Antibody substitutions on a helical face of hemerythrin

The binder covers a largely helical surface of hemerythrin from Desulfoluna, where methionines and leucines lie among acidic side chains and lysines. It is an antibody Fv, made of VH and VL chains. Structures and outcomes alike are computed, with each effect drawn from comparing modelled interfaces rather than from measurement.

Target: MTEPLVWTEAISVNIPEIDEQHQALFAIINDIIKVHEEQGGPGEILMRIGQLMDYSDRHFLTEEKLMIRHKFPRFVEHNKAHMAYMEQVDLFISDYKTNKQGLIHDMLEFLTHWWREHVSRSDPAYARHIHSD

Starting design: VH: EVQLQESGPSLVKPSQTLSLTCSVTGDSLAVRAVSWIRKFPGNKLEYMGYIKYLGDTYYHPSLKSRISITRDTSKNQHYLQLSSVTTEDTATYYCANGNGSYWGEGTLVTVSA VL: DIVLTQSPATLSVTPGDSVSLSCRASQSVFNVLHWYQQKSHESPRLLIKYNSILASGIPSRFSGSGSGTDFTLSINSVETEDFGMYFCQQAFSRPLTFGGGTKLEIK

Predicted complex (target, then binder):
């Protein structure tokens, strides 16, 4: 069973809009985990993954605008990580649609691991840059 | 905000290659993936293909032997090439971002001898 | 290929009427069905995602409903700016396909 994401002050980047978006993303992913555990159908899962993708896109845009405004030197690296995430989720969606139901667990493990690492390791780098600016 | 605009020839002869450009201006970060869609006379829409976030492409199977979708990220431009055209390729061609929230104005391409 | 059949082909109404436009899929697309509006000389505009989620900036008089293979776009109290073409599009299975459209026109 995939463990839910937990947001705490320990992973705050001290940028209120970003912290709120991280919490919203965690909530969306945790809802997908719950629906899967409750044996929700493909439509329920696909709709929520679609919402996750839309929200992720909006969140990444917010971060990238901040990074550009503050001239974050590793913007290109960070942007590539965002795009690789989007591509990987698209691959999971495509595989799920072809009835590879064992992949829902793998997708949830990917989502939870990626977001834990991104929020706790990647995002603080630009946030520290912004705060020293 | 974001603007997409198609450009290219309005008239192409049979057997030639149709080449179109999609230029992205304004808040170009909002456009991460680009799709090409065409509308035939009679209002039939066809999803031709797209280029994804890291440059991988998907093409409609009926077009796969004739279509190429590419991009130049330094110019914020995306390109459609469709080879060996016939009169059946006469359509209005659109580019759109991946989730369909921004569309270009469309450009009519007529294939005629 | 999943075929989407829209009906009626043309719907003539007076502003203020409420209407329903049908989209039927040849096999289940679950809820992975989107609706677009296209007015004369304009680009398509996304109205509804995943059958039921209003796109950004779309008025609440638009709504989507349905199940599996049968989908309905509803417009409560049609306004003059609503006349034009409406297309459904499935994004469940490749190739992605559109319906043939419904023309909403003034009576």

Numbering is sequential along each chain. Binder residues are marked VH or VL, and unmarked residues are the target's. Each step is compared with the best design so far, initially the starting one.

1. Tryptophan goes in place of VH Ala33, which has no steady target contact, and phenylalanine in place of VL Ile53, which packs against Met47 and Gln51. The pair is predicted to be beneficial and is carried forward. The tryptophan finds no steady partner, and the phenylalanine only grazes Gln51. VL Phe92 gains a backbone hydrogen bond to Lys97, while VH Lys52 loses Glu87. These contacts leave the gain unexplained.

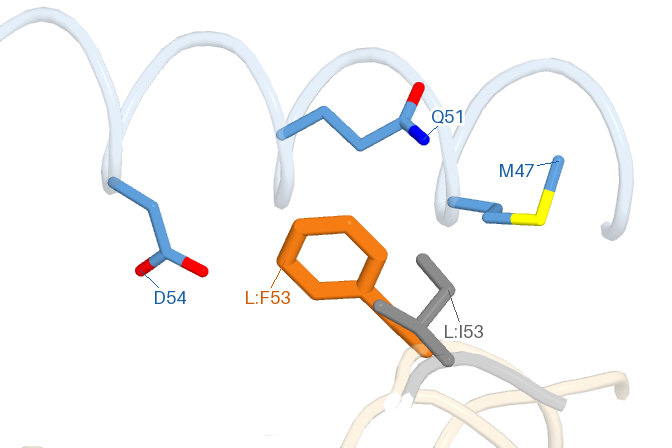
Phenylalanine in place of VL Ile53 near Met47, Gln51 and Asp54, with the old side chain gray, the new orange and target residues blue. In every panel, a dashed line is a polar contact in that particular model; only those that persist from model to model count as bonds in the text.

2. VL Ser52, in CDR-L2, just brushes Met47. Lysine in its place is predicted to be neutral and is not kept. The longer side chain packs against Met47, but that extra contact apparently adds little.

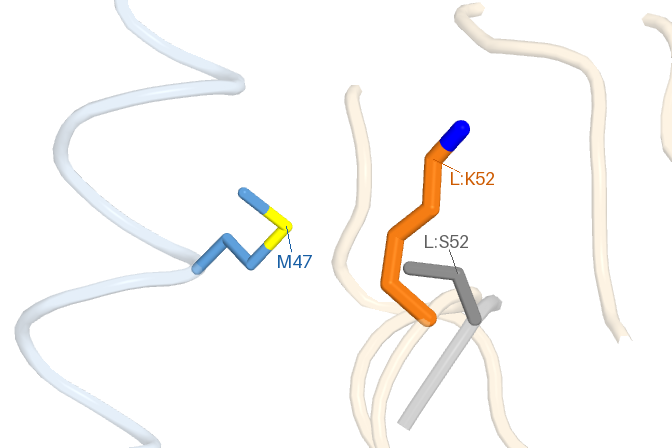
Lysine in place of VL Ser52, beside Met47.

3. Asparagine goes in place of VH Arg32, glutamine in place of VH Tyr53, and tyrosine in place of VL Phe92. The arginine forms salt bridges with Asp57 and Glu64, the old tyrosine lies against Met83, Met86 and Glu87, and the phenylalanine contacts Leu46 and Lys97. Predicted binding is far weaker, and the set is dropped. The model cannot place the binder reliably. Losing a positive charge and an aromatic ring could both matter, but the effects cannot be separated.

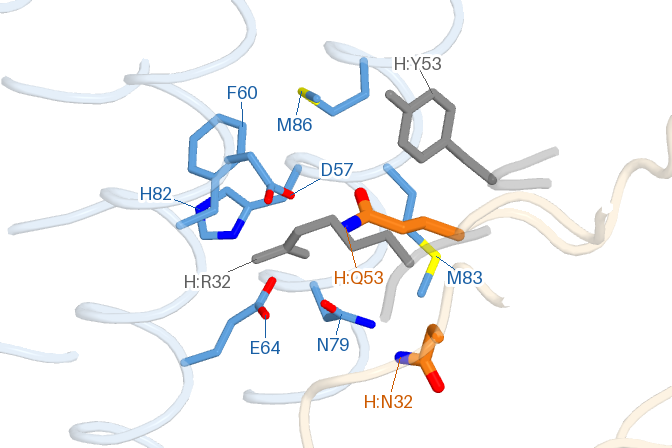
Glutamine in place of VH Tyr53 and asparagine in place of VH Arg32, with Asp57, Glu64, Met83 and Met86.

4. Proline is tried in place of VH Leu54, which rests on Met83, Ala84 and Glu87. This is predicted to be strongly deleterious, so leucine stays. Proline retains only a glancing contact with Met83. It probably lacks the reach to cover this patch, and its ring may also distort CDR-H2.

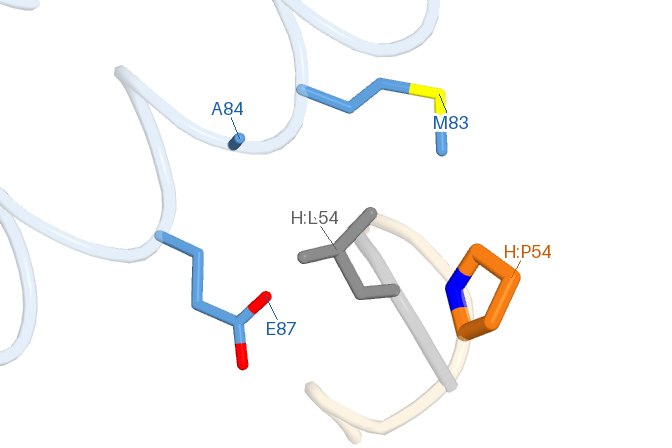
Proline in place of VH Leu54, with Met83, Ala84 and Glu87.

5. This step puts arginine in place of VH Gly98, aspartate in place of VL Val29, and valine in place of VL Arg94. None of the old residues contacts the target steadily. Predicted binding is stronger, and all three are kept. The arginine reaches from CDR-H3 to pack on Met53 and form salt bridges with Asp54 and Asp57, while VH Arg32 gives up Asp57. VH Trp33 now meets Asp90, and VH Lys52 regains Glu87. Neither new VL residue makes steady contact, so charge pairing is a plausible explanation, though it is not tested alone.

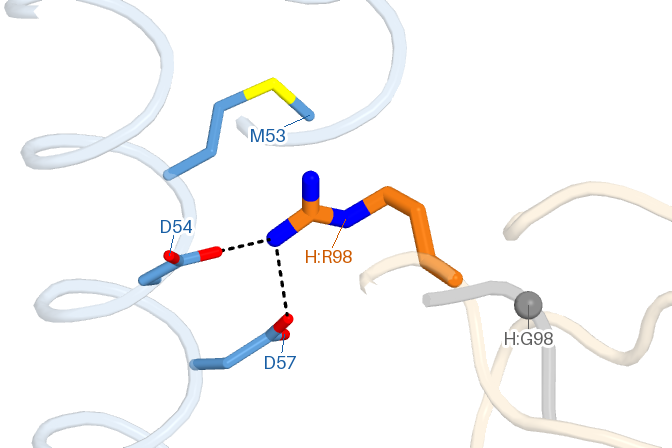
Arginine in place of VH Gly98, with Met53, Asp54 and Asp57.

6. Isoleucine goes in place of VL Ser93, a CDR-L3 residue without a steady target partner. The substitution is predicted to improve binding and joins the best design so far. Isoleucine makes no steady contact either, but VL Phe30 gains packing on Leu46, Tyr96 and Lys97, as VL Ala91 and VL Phe92 lose contacts with Lys97. The benefit seems indirect, perhaps through reseating the neighboring loop.

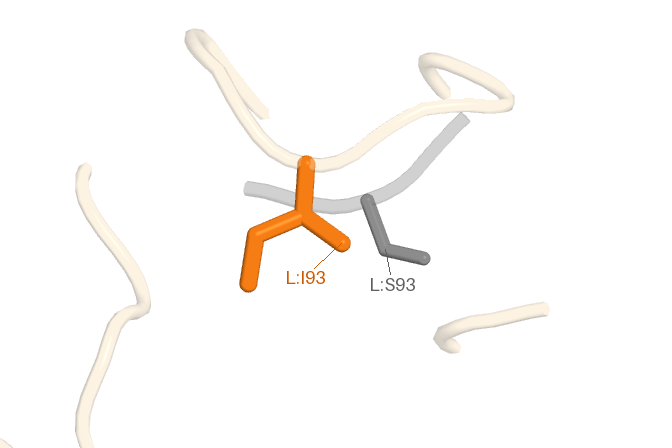
Isoleucine in place of VL Ser93, with no target residue close enough to draw.

7. VH Asp27 forms a salt bridge with Lys65, and VL Phe92 now sits against Leu46 and Ile93. With alanine in place of the first and isoleucine in place of the second, predicted binding is weaker, and neither is kept. The isoleucine retains both partners, whereas alanine only skims Leu61 and Lys65. The missing salt bridge may be the cost, although the smaller VL side chain could contribute.

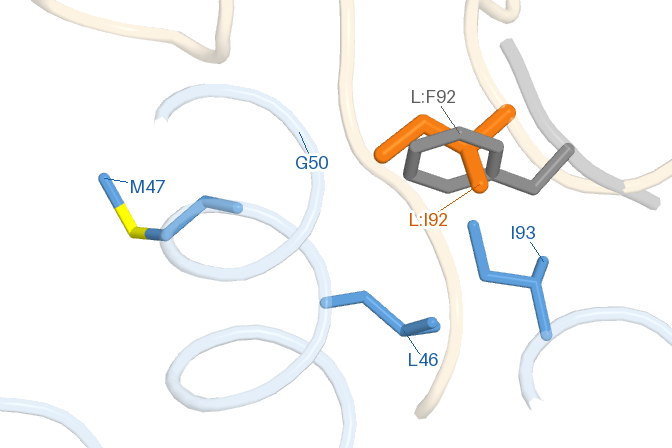
Isoleucine in place of VL Phe92, with Leu46, Met47, Gly50 and Ile93.

8. Alanine goes in place of VH Tyr53, leucine in place of VL Phe30, and arginine in place of VL Tyr50. VH Tyr53 hydrogen-bonds to Asp57 and covers Met83 and Met86. VL Phe30 touches Pro42, Leu46, Tyr96, Lys97 and Asn99. VL Tyr50 lies along Met47, Gly50, Gln51 and Asp54, hydrogen-bonding to Asp54 and the Gly50 backbone. The combination is predicted to impair binding severely and is discarded. No dependable binding position emerges, probably because so much aromatic packing disappears at once.

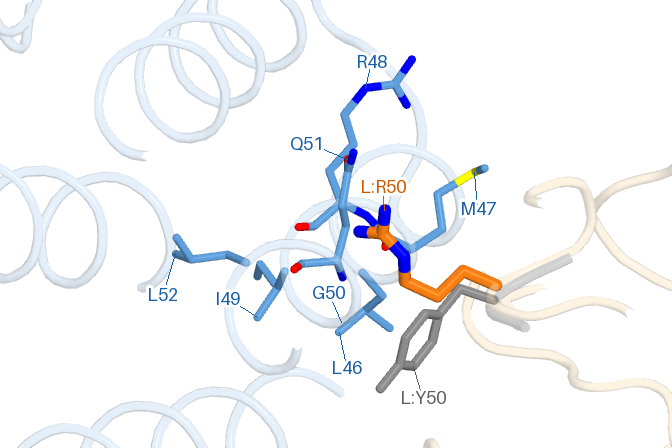
Arginine in place of VL Tyr50, overlaid on the earlier pose near Met47, Gly50 and Gln51.

9. The substitutions are valine in place of VH Leu29, which packs on Leu61; isoleucine in place of VL Asn51, which grazes Met47; and proline in place of VL Phe53, now against Met47 and Gln51. Predicted binding is much weaker, so none is retained. Valine adds contacts with Glu64, Lys65 and Ile68, but the new VL residues make little or no contact. VH Arg32 loses Glu64, VH Arg98 loses Asp57, and VH Asn99 loses its hydrogen bond to Asp54. An altered CDR-L2 may be unsettling this polar network.

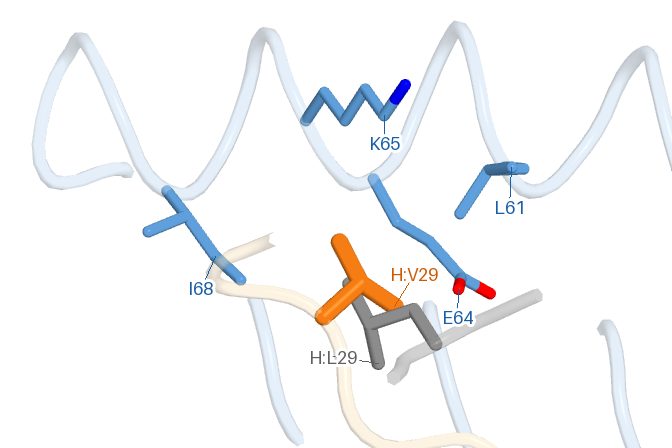
Valine in place of VH Leu29, with Leu61, Glu64, Lys65 and Ile68.

10. VH Lys52 packs on Glu87 and forms salt bridges with it and Asp90. Glycine in its place is predicted to be highly deleterious and is set aside. Glycine has no steady contact, and both VH Tyr53 and VH Arg98 lose their bonds to Asp57. The lysine likely both offsets the acidic patch and steadies its surroundings.

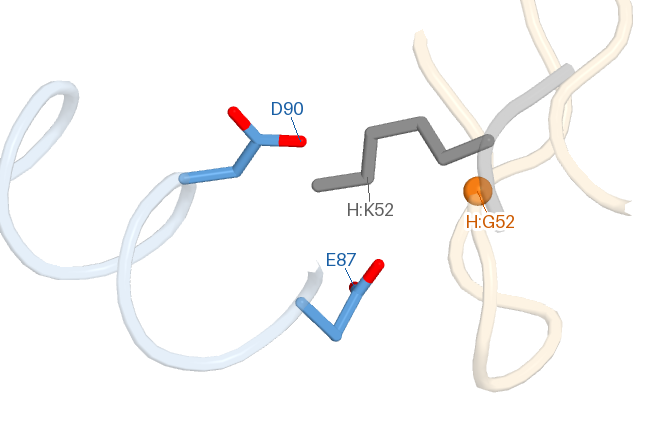
Glycine in place of VH Lys52, with Glu87 and Asp90.

11. Aspartate goes in place of VL Asn31, which brushes Gly43, and leucine in place of VL Phe53, which covers Met47 and Gln51. Together they are predicted to be neutral, leaving the best design so far unchanged. Aspartate has no steady partner, and leucine keeps only Gln51, suggesting that an aromatic ring is dispensable here.

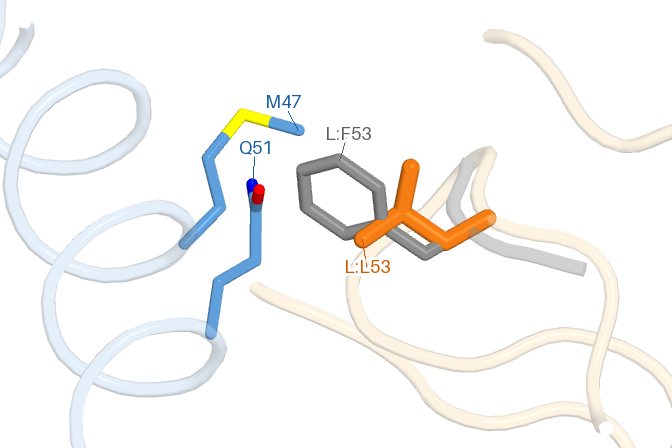
Leucine in place of VL Phe53, with Met47 and Gln51.

12. Glutamate goes in place of VH Arg98, the partner of Met53, Asp54 and Asp57. With it come isoleucine in place of VL Phe30, which spans the patch around Leu46 and Tyr96, and glycine in place of VL Asn31, at the edge of Gly43. Predicted binding is far weaker, and the set is rejected. Glutamate puts negative charge beside Asp57, isoleucine makes no steady contact, and glycine skims Leu46 and Met47. Repulsion and lost packing are both likely contributors.

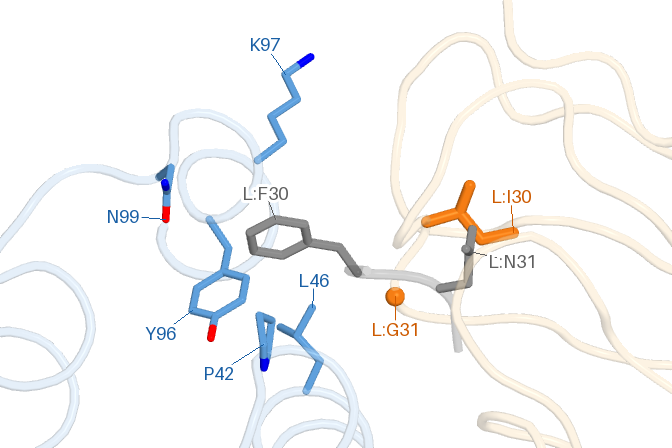
Isoleucine in place of VL Phe30 and glycine in place of VL Asn31, with Pro42, Leu46, Tyr96 and Lys97.

13. Isoleucine is tried in place of VH Leu29, which rests on Leu61, and arginine in place of VH Asp56, which sits near the like-charged Glu87. The pair is predicted to be neutral and is not adopted. Isoleucine adds contact with Glu64, but arginine only grazes Glu87, and VH Lys52 loses its salt bridge there. That loss may cancel any relief from repulsion.

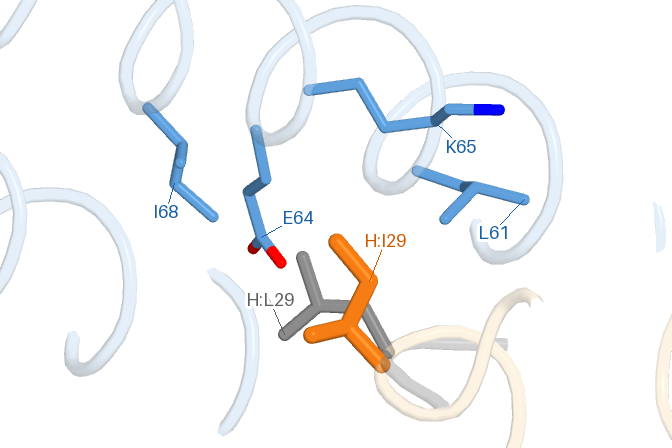
Isoleucine in place of VH Leu29, with Leu61, Glu64, Lys65 and Ile68.

14. Threonine goes in place of VH Arg32, salt-bridged to Glu64, and tyrosine in place of VL Ser52, in slight contact with Met47. These are predicted to impair binding greatly and are dropped. The binder's placement becomes uncertain, as in step 3, which also removes this arginine. That points to the lost charge, though the bulky tyrosine could also interfere.

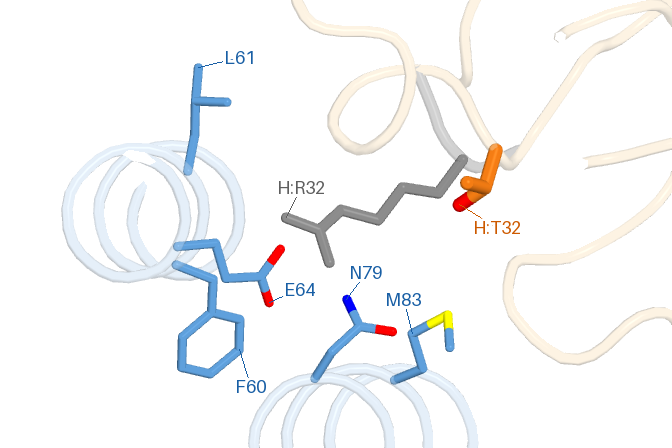
Threonine in place of VH Arg32, overlaid on the earlier pose near Phe60, Leu61 and Glu64.

15. Leucine alone goes in place of VH Tyr53, which contacts Asp57, Met83 and Met86. Predicted binding is much weaker, so tyrosine remains. Leucine still covers both methionines and makes a backbone hydrogen bond to Glu87, but has no hydroxyl for Asp57. Hydrophobic contact seems insufficient without tyrosine's shape and polar tip.

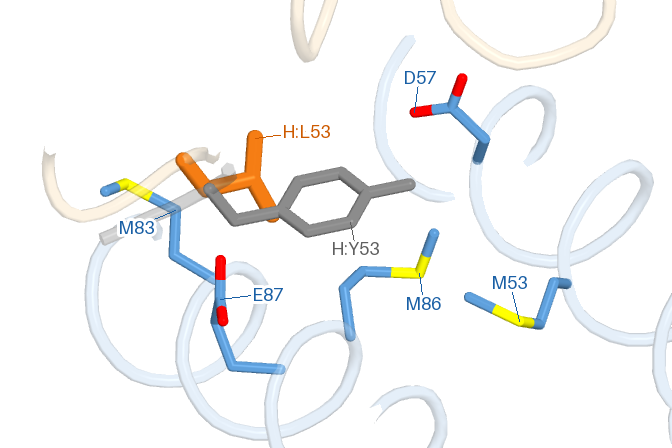
Leucine in place of VH Tyr53, with Asp57, Met83, Met86 and Glu87.

16. Histidine goes in place of VL Asp29, now grazing Pro42 and Gly43, and glycine in place of VL Tyr50, which packs and hydrogen-bonds between Met47 and Asp54. The pair is predicted to be strongly deleterious and is not kept. The binder shifts, leaving histidine faintly touching Phe75 and glycine skimming Lys80 and Met83. Removing the tyrosine plausibly frees an anchor, though the histidine's part is unresolved.

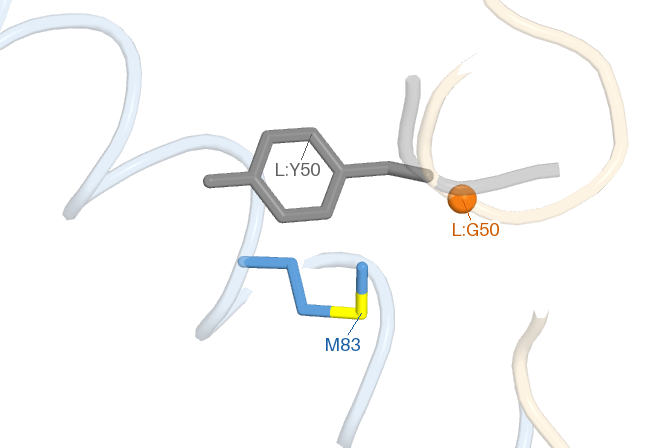
Glycine in place of VL Tyr50 near Met83, with the old binder overlaid on the new pose.

The overall best is the design from step 6. It carries VH Trp33 and VH Arg98, with VL Asp29, VL Phe53, VL Ile93 and VL Val94. Its interface is confidently modelled, and its predicted binding is far stronger than at the start.

Final design: VH: EVQLQESGPSLVKPSQTLSLTCSVTGDSLAVRWVSWIRKFPGNKLEYMGYIKYLGDTYYHPSLKSRISITRDTSKNQHYLQLSSVTTEDTATYYCANRNGSYWGEGTLVTVSA VL: DIVLTQSPATLSVTPGDSVSLSCRASQSDFNVLHWYQQKSHESPRLLIKYNSFLASGIPSRFSGSGSGTDFTLSINSVETEDFGMYFCQQAFIVPLTFGGGTKLEIK

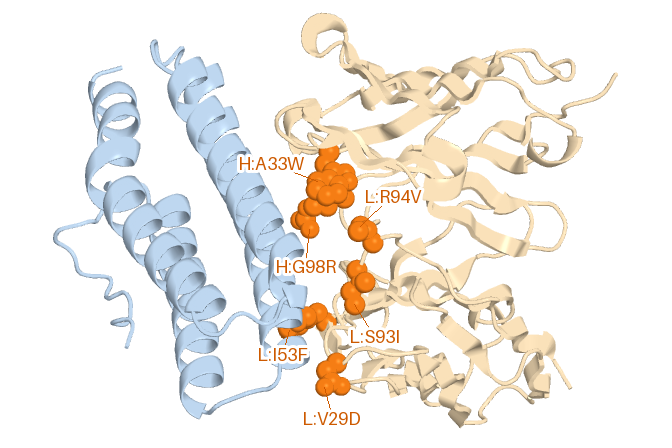
The final complex, with the target pale blue, the binder pale orange and side chains that differ from the start as orange spheres.

The predictions favor long, positive side chains facing the target's acids: VH Arg98 at Asp54 and Asp57, VH Arg32 at Glu64, and VH Lys52 at Glu87 and Asp90. They favor tyrosines that both pack and hydrogen-bond, with VH Tyr53 between the Met83 patch and Asp57, and VL Tyr50 between Met47 and Asp54. Hydrophobic cover from VH Leu54 on Met83 and VL Phe30 around Leu46 and Tyr96 completes the main contacts, with VL Ile93 apparently helping indirectly and VH Asp27 pairing with Lys65. Among the main contacts, only VH positions 52, 53 and 54 are tested singly, so the others are less certain. The predictions argue against shrinking these side chains, putting proline in the contacting loops, or placing negative charge opposite Asp57.